Q: Which surface of the target does this antibody Fv cover?

A: Mostly a stretch of charged beta strands, plus a small patch of helix, on archease from Candidatus Verstraetearchaeota.

Q: Here are the sequences, each chain numbered sequentially rather than by an antibody scheme.

Target: MVYSYLDHPSDVYVHVVADSLEGIFEEAAKATFDVMIDVASVEDKEVIDIELDGIDLEQLLYKWIDHLLFLFDAKSFVISKAKVEKIEKINDKYVIKSKVFGEEYNPKKHGHKTGVKAMTYSLMKIVKNEKWEAFFVLDI

Starting Fv: VH: EVQLVQSGAEVKKPGASVKVSCKASGYTFTMRYIYWVRQAPGQGLEWIGEIYPGRGNANFNEKFKSRATLTVDTSTSTAYLELSSLRSEDTAVYYCAREGVKDYWGQGTLVTVSS VL: DIQMTQSPSSLSASVGDRVTITCKASQNIRDWLAWFQQKPGKAPKGLIYSATNLQSGVPSRFSGSGSGTDFTLTISSLQPEDFATYYCQQGSGDTYTFGQGTKVEIK

A model of the two together, with the target as the first chain:
Amino acid sequence: MVYSYLDHPSDVYVHVVADSLEGIFEEAAKATFDVMIDVASVEDKEVIDIELDGIDLEQLLYKWIDHLLFLFDAKSFVISKAKVEKIEKINDKYVIKSKVFGEEYNPKKHGHKTGVKAMTYSLMKIVKNEKWEAFFVLDI
Amino acid sequence: EVQLVQSGAEVKKPGASVKVSCKASGYTFTMRYIYWVRQAPGQGLEWIGEIYPGRGNANFNEKFKSRATLTVDTSTSTAYLELSSLRSEDTAVYYCAREGVKDYWGQGTLVTVSS
Amino acid sequence: DIQMTQSPSSLSASVGDRVTITCKASQNIRDWLAWFQQKPGKAPKGLIYSATNLQSGVPSRFSGSGSGTDFTLTISSLQPEDFATYYCQQGSGDTYTFGQGTKVEIK
């Protein structure tokens, strides 16, 4: 499971590879926070449960990252990791059930890299080949 | 800090219903699952179900699915378990809980079903 | 449904002994396993989350190991206050399942 950042003229273009769809969402969460802070410095002091739904996987990924940005911006919460219990289709919607582990943001401990303004649908793609892959753009 | 405080003991007749409350404090109620566990006298722990207060959706142990209802009142930060069509084997201590890096349990509610 | 089988169902040990309790899942649950301690007349208390992580305030003599289907709780040096019943719990998927419990008795 891995993430990397691809060339983009003005924003952050994220590429994620994982063995499962759940792993894509886990790595996407970590990649998003690693744009903003030193993810390796974050300790597991608190847990937040997250359950969201989307009409399709793309909307689900959008809502997922948007909710994590909300936790950072509104609750001063930074994550070390996400554990996605499952993603499944129920009644015409995809549902994610997960936990995020982390602590209160402390700029002296966690640093400050690039601010992410918003999750976007720009260049978004979720595909399964030999492994799952996802691509998305974060507006900075 | 975090507390889960349950309603008091109940005595019921077979066929009745019981509703147990669990008032949460000290954390953001809508951001954590609450689950319910029971323990019959001298027996192990039995998971009943869980509810996510942020969306109001619940999941149940198949054994209880037809008789149990989980609800929340977010304005009072209170979760409820309602169990209908009670039988003597439903006599147990009922707990609410919130898990995590540190978990919290209610004090338990004894429900006794006898004729 | 995921079934959880604990071994042994009970044991007797002396203060200072190393105690090992095992839990086996009927299918792969990755690391979605927790361990609980329960003393008579009290609510359960969490010890371990995510198979290996010690809960806040739990003594370091407790440790968890394993992943997939086979999990172990170890008490490195049994203390008098460790007399209790221990439960594993899986939390993979929509439903949770407890093991049947292991009663630890002090000789």

What kind of evidence is there?

A: All structures and outcomes here are computed predictions, untested by experiment. Each trial is compared with the baseline, the best design so far.

Q: What does heavy-chain N57->Y / light-chain G93->L do?

A: Predicted affinity falls sharply. In the baseline, heavy-chain N57 hydrogen-bonds to target E51, and the light-chain G93 backbone to target E85. Larger side chains may crowd these sites, but the variant cannot be placed reliably, and neither edit can be singled out.

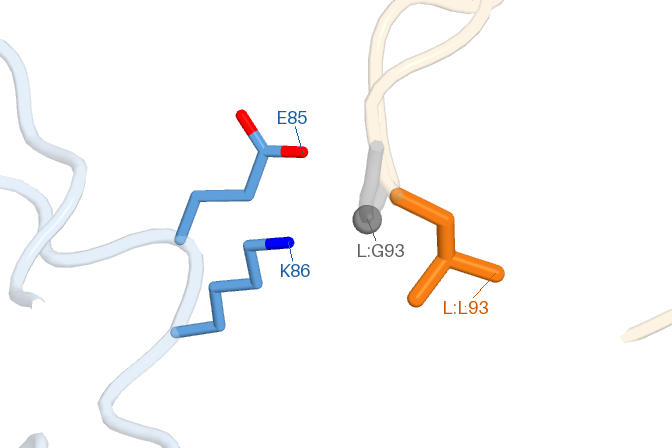
Light-chain G93->L near target E85 and K86, with the old side chain gray, the new one orange and target residues blue. These views use one predicted model apiece and draw its polar contacts as dashes; the text counts only contacts that most of the models share.

Q: And heavy-chain R55->K / light-chain G91->N?

A: The pair is predicted to be tolerated, with no real gain, so the baseline stays. Lysine keeps the salt bridge to target D53 but stops packing against E51. Light-chain N91, like the glycine, only grazes target E85. Light-chain W32 gains contact with target V84, while light-chain G93 loses its hydrogen bond.

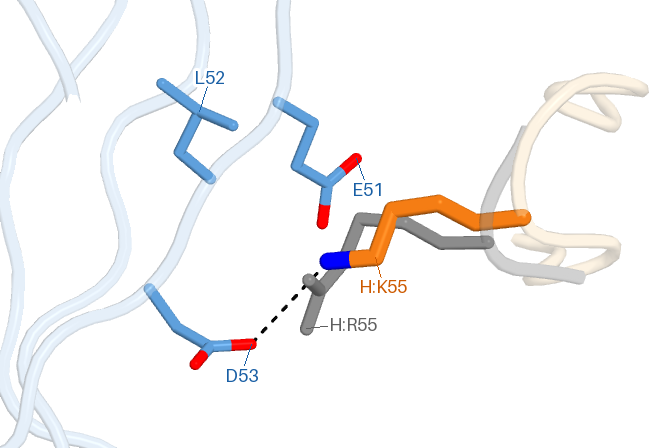
Heavy-chain R55->K beside target E51, L52 and D53.

Q: What about heavy-chain Y52->L / light-chain R30->Y?

A: This is expected to be a much weaker binder. The original tyrosine lies against target D49 and E51 and hydrogen-bonds to the D49 backbone, which leucine's side chain cannot do. The arginine bonds to the backbone of target V84 and E85. The new contacts are uncertain, and either edit could be responsible.

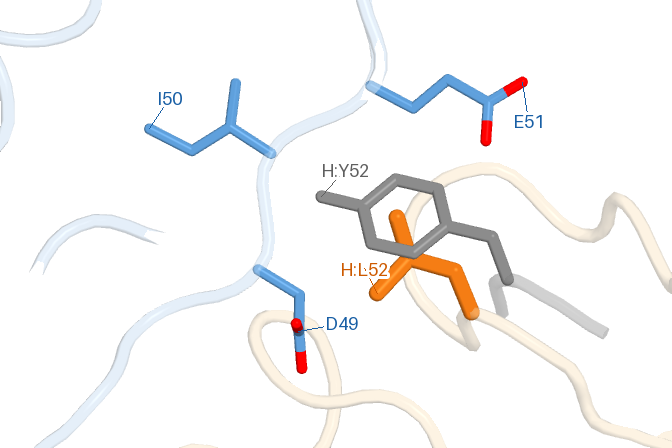
Heavy-chain Y52->L with target D49, I50 and E51.

Q: How does light-chain D31->S / Y49->F fare?

A: It is predicted to bind far worse. The aspartate forms a salt bridge with target K83, and the tyrosine rests on target F101. Since phenylalanine keeps the ring, the lost charge is a plausible cause, though no dependable structure or separate edit confirms it.

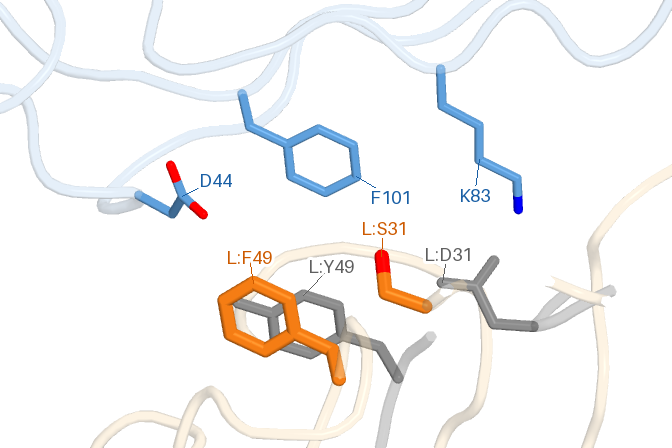
Light-chain D31->S / Y49->F with target D44, K83 and F101.

Q: What happens with light-chain R30->F alone?

A: Predicted affinity falls steeply, and the binding arrangement is unresolved. A phenyl ring cannot donate hydrogen bonds to the backbone of target V84 and E85, which suggests that arginine's polar tip matters here.

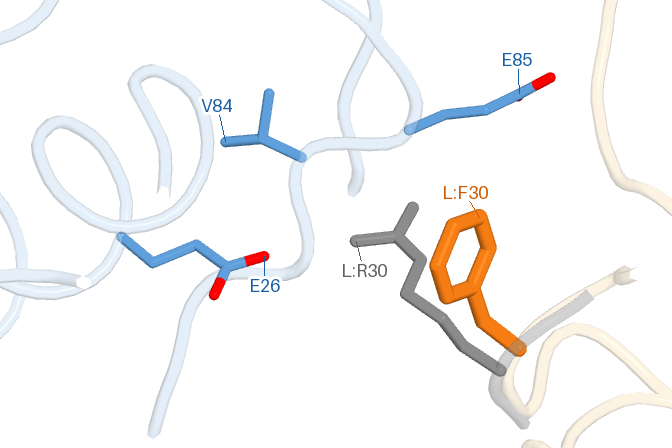
Light-chain R30->F near target E26, V84 and E85.

Q: And heavy-chain M31->F / light-chain N53->S?

A: Predicted affinity rises, and both edits enter the baseline. Phenylalanine keeps methionine's packing against target I48 and L71 and its backbone-to-backbone bond with D49, and also reaches target K75. Heavy-chain Y52 picks up target I50, while light-chain R30 loses its bond to target V84. Light-chain position 53 has no lasting contact before or after, so better filling of the hydrophobic patch by the ring is the likelier, though unisolated, explanation.

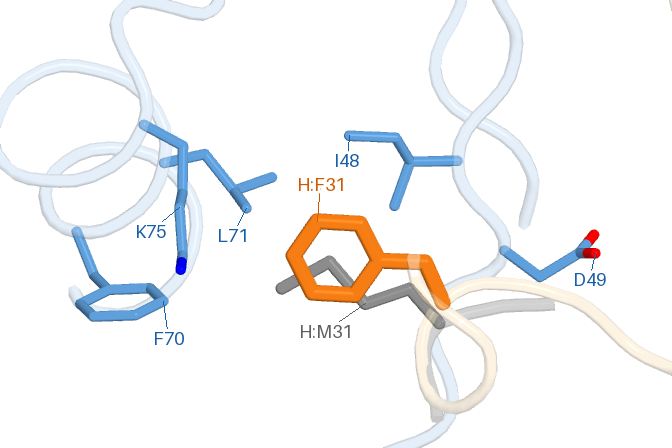
Heavy-chain M31->F among target I48, D49, F70, L71 and K75.

Q: What does light-chain D94->R do?

A: It is predicted to be advantageous and is carried forward. Aspartate pairs with target K86 but sits near the like-charged E88. Arginine instead forms salt bridges with target E51 and E88 and packs against I90 and K97. These gains apparently outweigh having the positive charge of K97 nearby.

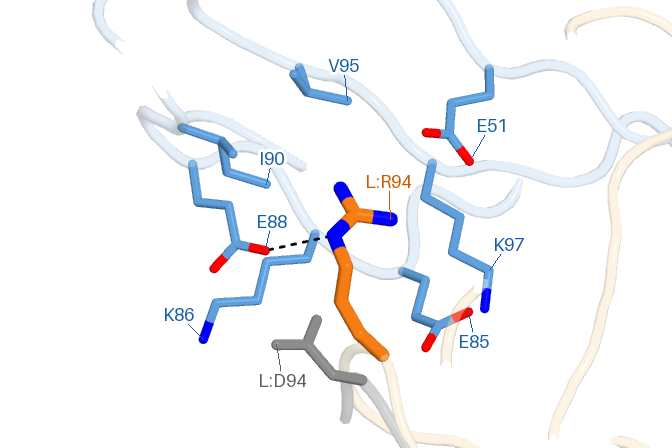
Light-chain D94->R with target E51, K86, E88, I90 and K97.

Q: How about heavy-chain Y33->H / light-chain R94->K?

A: The variant is predicted to bind much worse. Heavy-chain Y33 packs against target D49 and K97, bonds to D49 through its backbone, and hydrogen-bonds to E51. Histidine is shorter, and lysine lacks arginine's broad tip for spanning target E51 and E88. Either difference could matter, but the new contacts cannot be assigned.

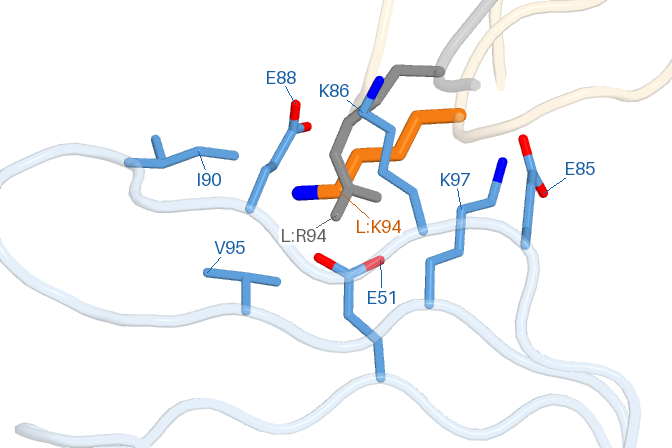
Light-chain R94->K, overlaid on the baseline pose, near target E51, E88, I90 and K97.

Q: And heavy-chain N59->R / light-chain R30->L?

A: Together they are predicted to be severely damaging, with no trustworthy placement on the target. Heavy-chain N59 only brushes target K97, which an arginine might repel. Leucine cannot replace the hydrogen bonds of light-chain R30, seen here to both target V84 and E85. That fits the other replacements of R30, without separating these two edits.

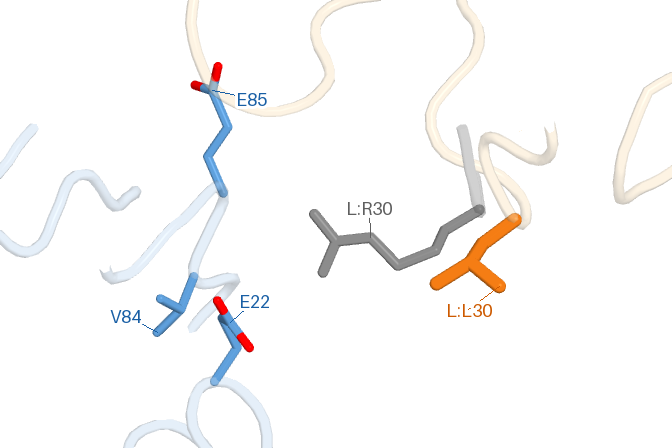
Light-chain R30->L, overlaid on the baseline pose, near target E22, V84 and E85.

Q: What comes of heavy-chain Y33->N?

A: Predicted affinity falls a long way. Asparagine retains the backbone bond and packing with target D49 but loses E51 and K97. Heavy-chain R55 and light-chain G93 and R94 also shed contacts, although heavy-chain V101 gains packing with target V47. Tyrosine's reach across the strands therefore seems important.

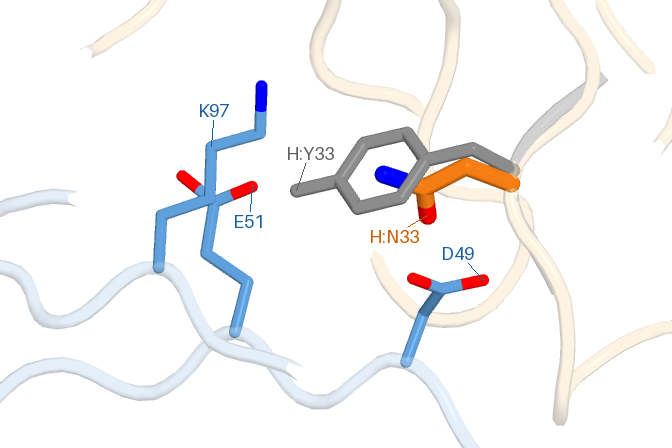
Heavy-chain Y33->N beside target D49, E51 and K97.

Q: What about light-chain W32->Y?

A: A far weaker binder is expected. Tryptophan lies against target K83, E85 and K99. The smaller ring may cover those long side chains poorly, though the variant's modelled position is too uncertain to show this.

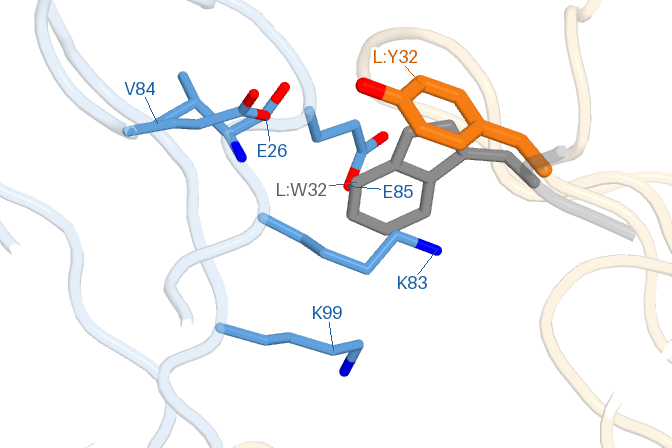
Light-chain W32->Y, overlaid on the baseline pose, with target K83, V84, E85 and K99.

Q: And light-chain G93->K / R94->N?

A: It is predicted to bind worse. Position 93 loses its backbone bond to target E85, and the lysine only skims K86. Asparagine packs against target K86 and hydrogen-bonds to K97, but gives up arginine's salt bridges. Light-chain R30 trades its bond to target E85 for a salt bridge with E26, and heavy-chain Y52 loses target I50. The new contacts apparently fail to compensate.

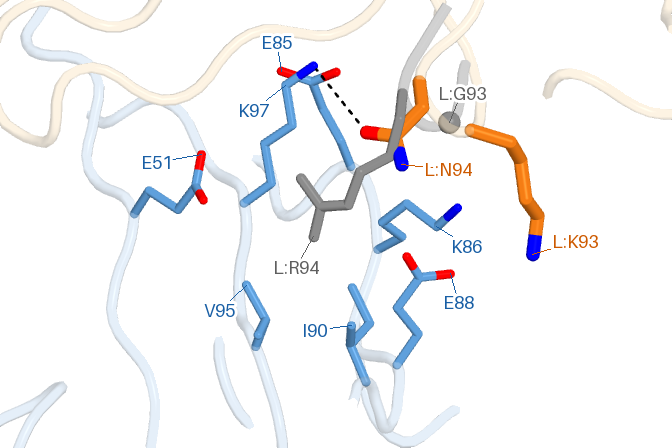
Light-chain G93->K / R94->N with target E51, E85, K86, E88 and K97.

Q: How does heavy-chain G100->K / light-chain Y49->R fare?

A: Predicted affinity falls greatly. The glycine makes only glancing contact with target V47, while the tyrosine rests on F101. Long, charged replacements may suit these hydrophobic neighbours badly, but no reliable arrangement emerges to check that.

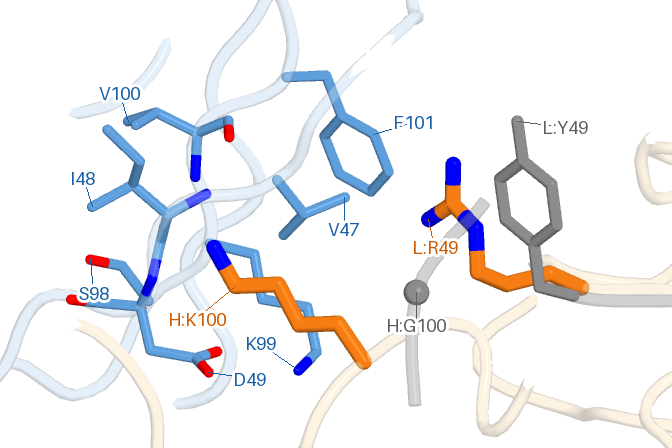
Heavy-chain G100->K / light-chain Y49->R, overlaid on the baseline pose, near target V47, K99 and F101.

Q: What does heavy-chain E99->Y / light-chain G91->L do?

A: It is predicted to bind better and becomes the baseline. The edited residues' own contacts do not explain why: tyrosine gives up glutamate's salt bridge to target K99 without a lasting replacement, and leucine, like glycine, hardly meets target E85. However, light-chain Y96 now packs against target E85 and hydrogen-bonds to E85 and K97. Meanwhile, light-chain G93 loses its backbone bond, and light-chain R94 loses its salt bridge to target E51 and packing with K97. The benefit may be indirect, and neither edit can take sole credit.

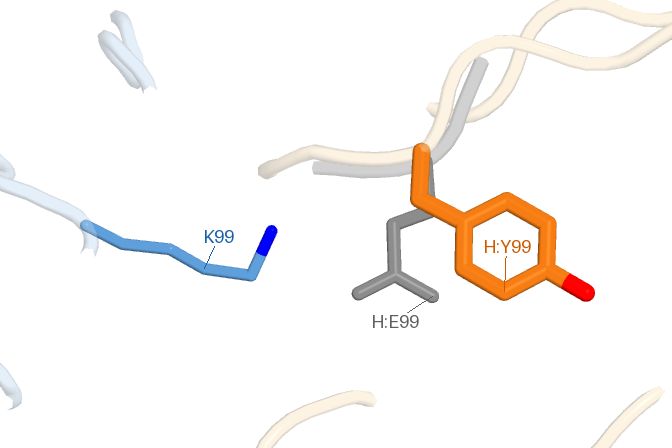
Heavy-chain E99->Y near target K99.

Q: Which design comes out best overall?

A: The one carrying heavy-chain M31->F / E99->Y and light-chain N53->S / G91->L / D94->R. It is predicted to bind far better than the start, with a confidently modelled interface.

Final Fv: VH: EVQLVQSGAEVKKPGASVKVSCKASGYTFTFRYIYWVRQAPGQGLEWIGEIYPGRGNANFNEKFKSRATLTVDTSTSTAYLELSSLRSEDTAVYYCARYGVKDYWGQGTLVTVSS VL: DIQMTQSPSSLSASVGDRVTITCKASQNIRDWLAWFQQKPGKAPKGLIYSATSLQSGVPSRFSGSGSGTDFTLTISSLQPEDFATYYCQQLSGRTYTFGQGTKVEIK

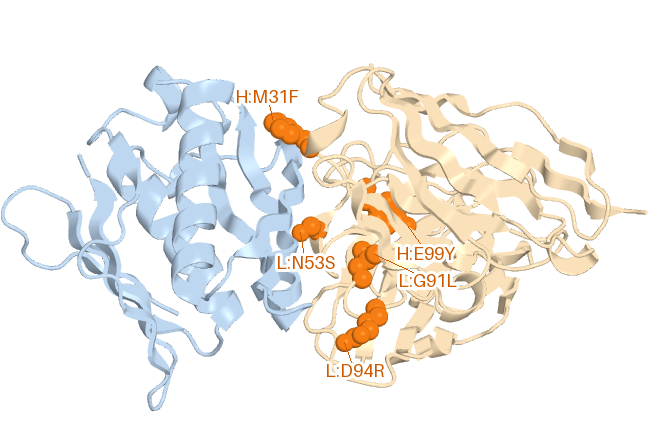
The whole final complex, with the target pale blue, the binder pale orange and side chains that differ from the start as orange spheres.

Q: What does this target want from a binder?

A: Along the target strand from V47 to D53, the predictions favor hydrogen-bonding tyrosines at heavy-chain 33 and 52, positive charges at heavy-chain 32 and 55, and a small polar residue at heavy-chain 57. A large hydrophobic side chain at heavy-chain 31 suits the patch around target I48 and L71.

Around target K83 to E85, they favor light-chain R30 for backbone hydrogen bonds and W32 for broad packing, with light-chain Y96 linking target E85 and K97. Acidic light-chain D31 and heavy-chain E50 pair with target lysines, while light-chain Y49 and heavy-chain V101 cover target F101. Arginine is preferred to aspartate at light-chain 94, although it is not among the final design's main contacts.

The predictions argue most clearly against shrinking heavy-chain Y33 or light-chain W32, or making light-chain R30 hydrophobic. Adding positive charge beside target V47 and F101 also looks unfavorable, though that evidence comes from paired edits.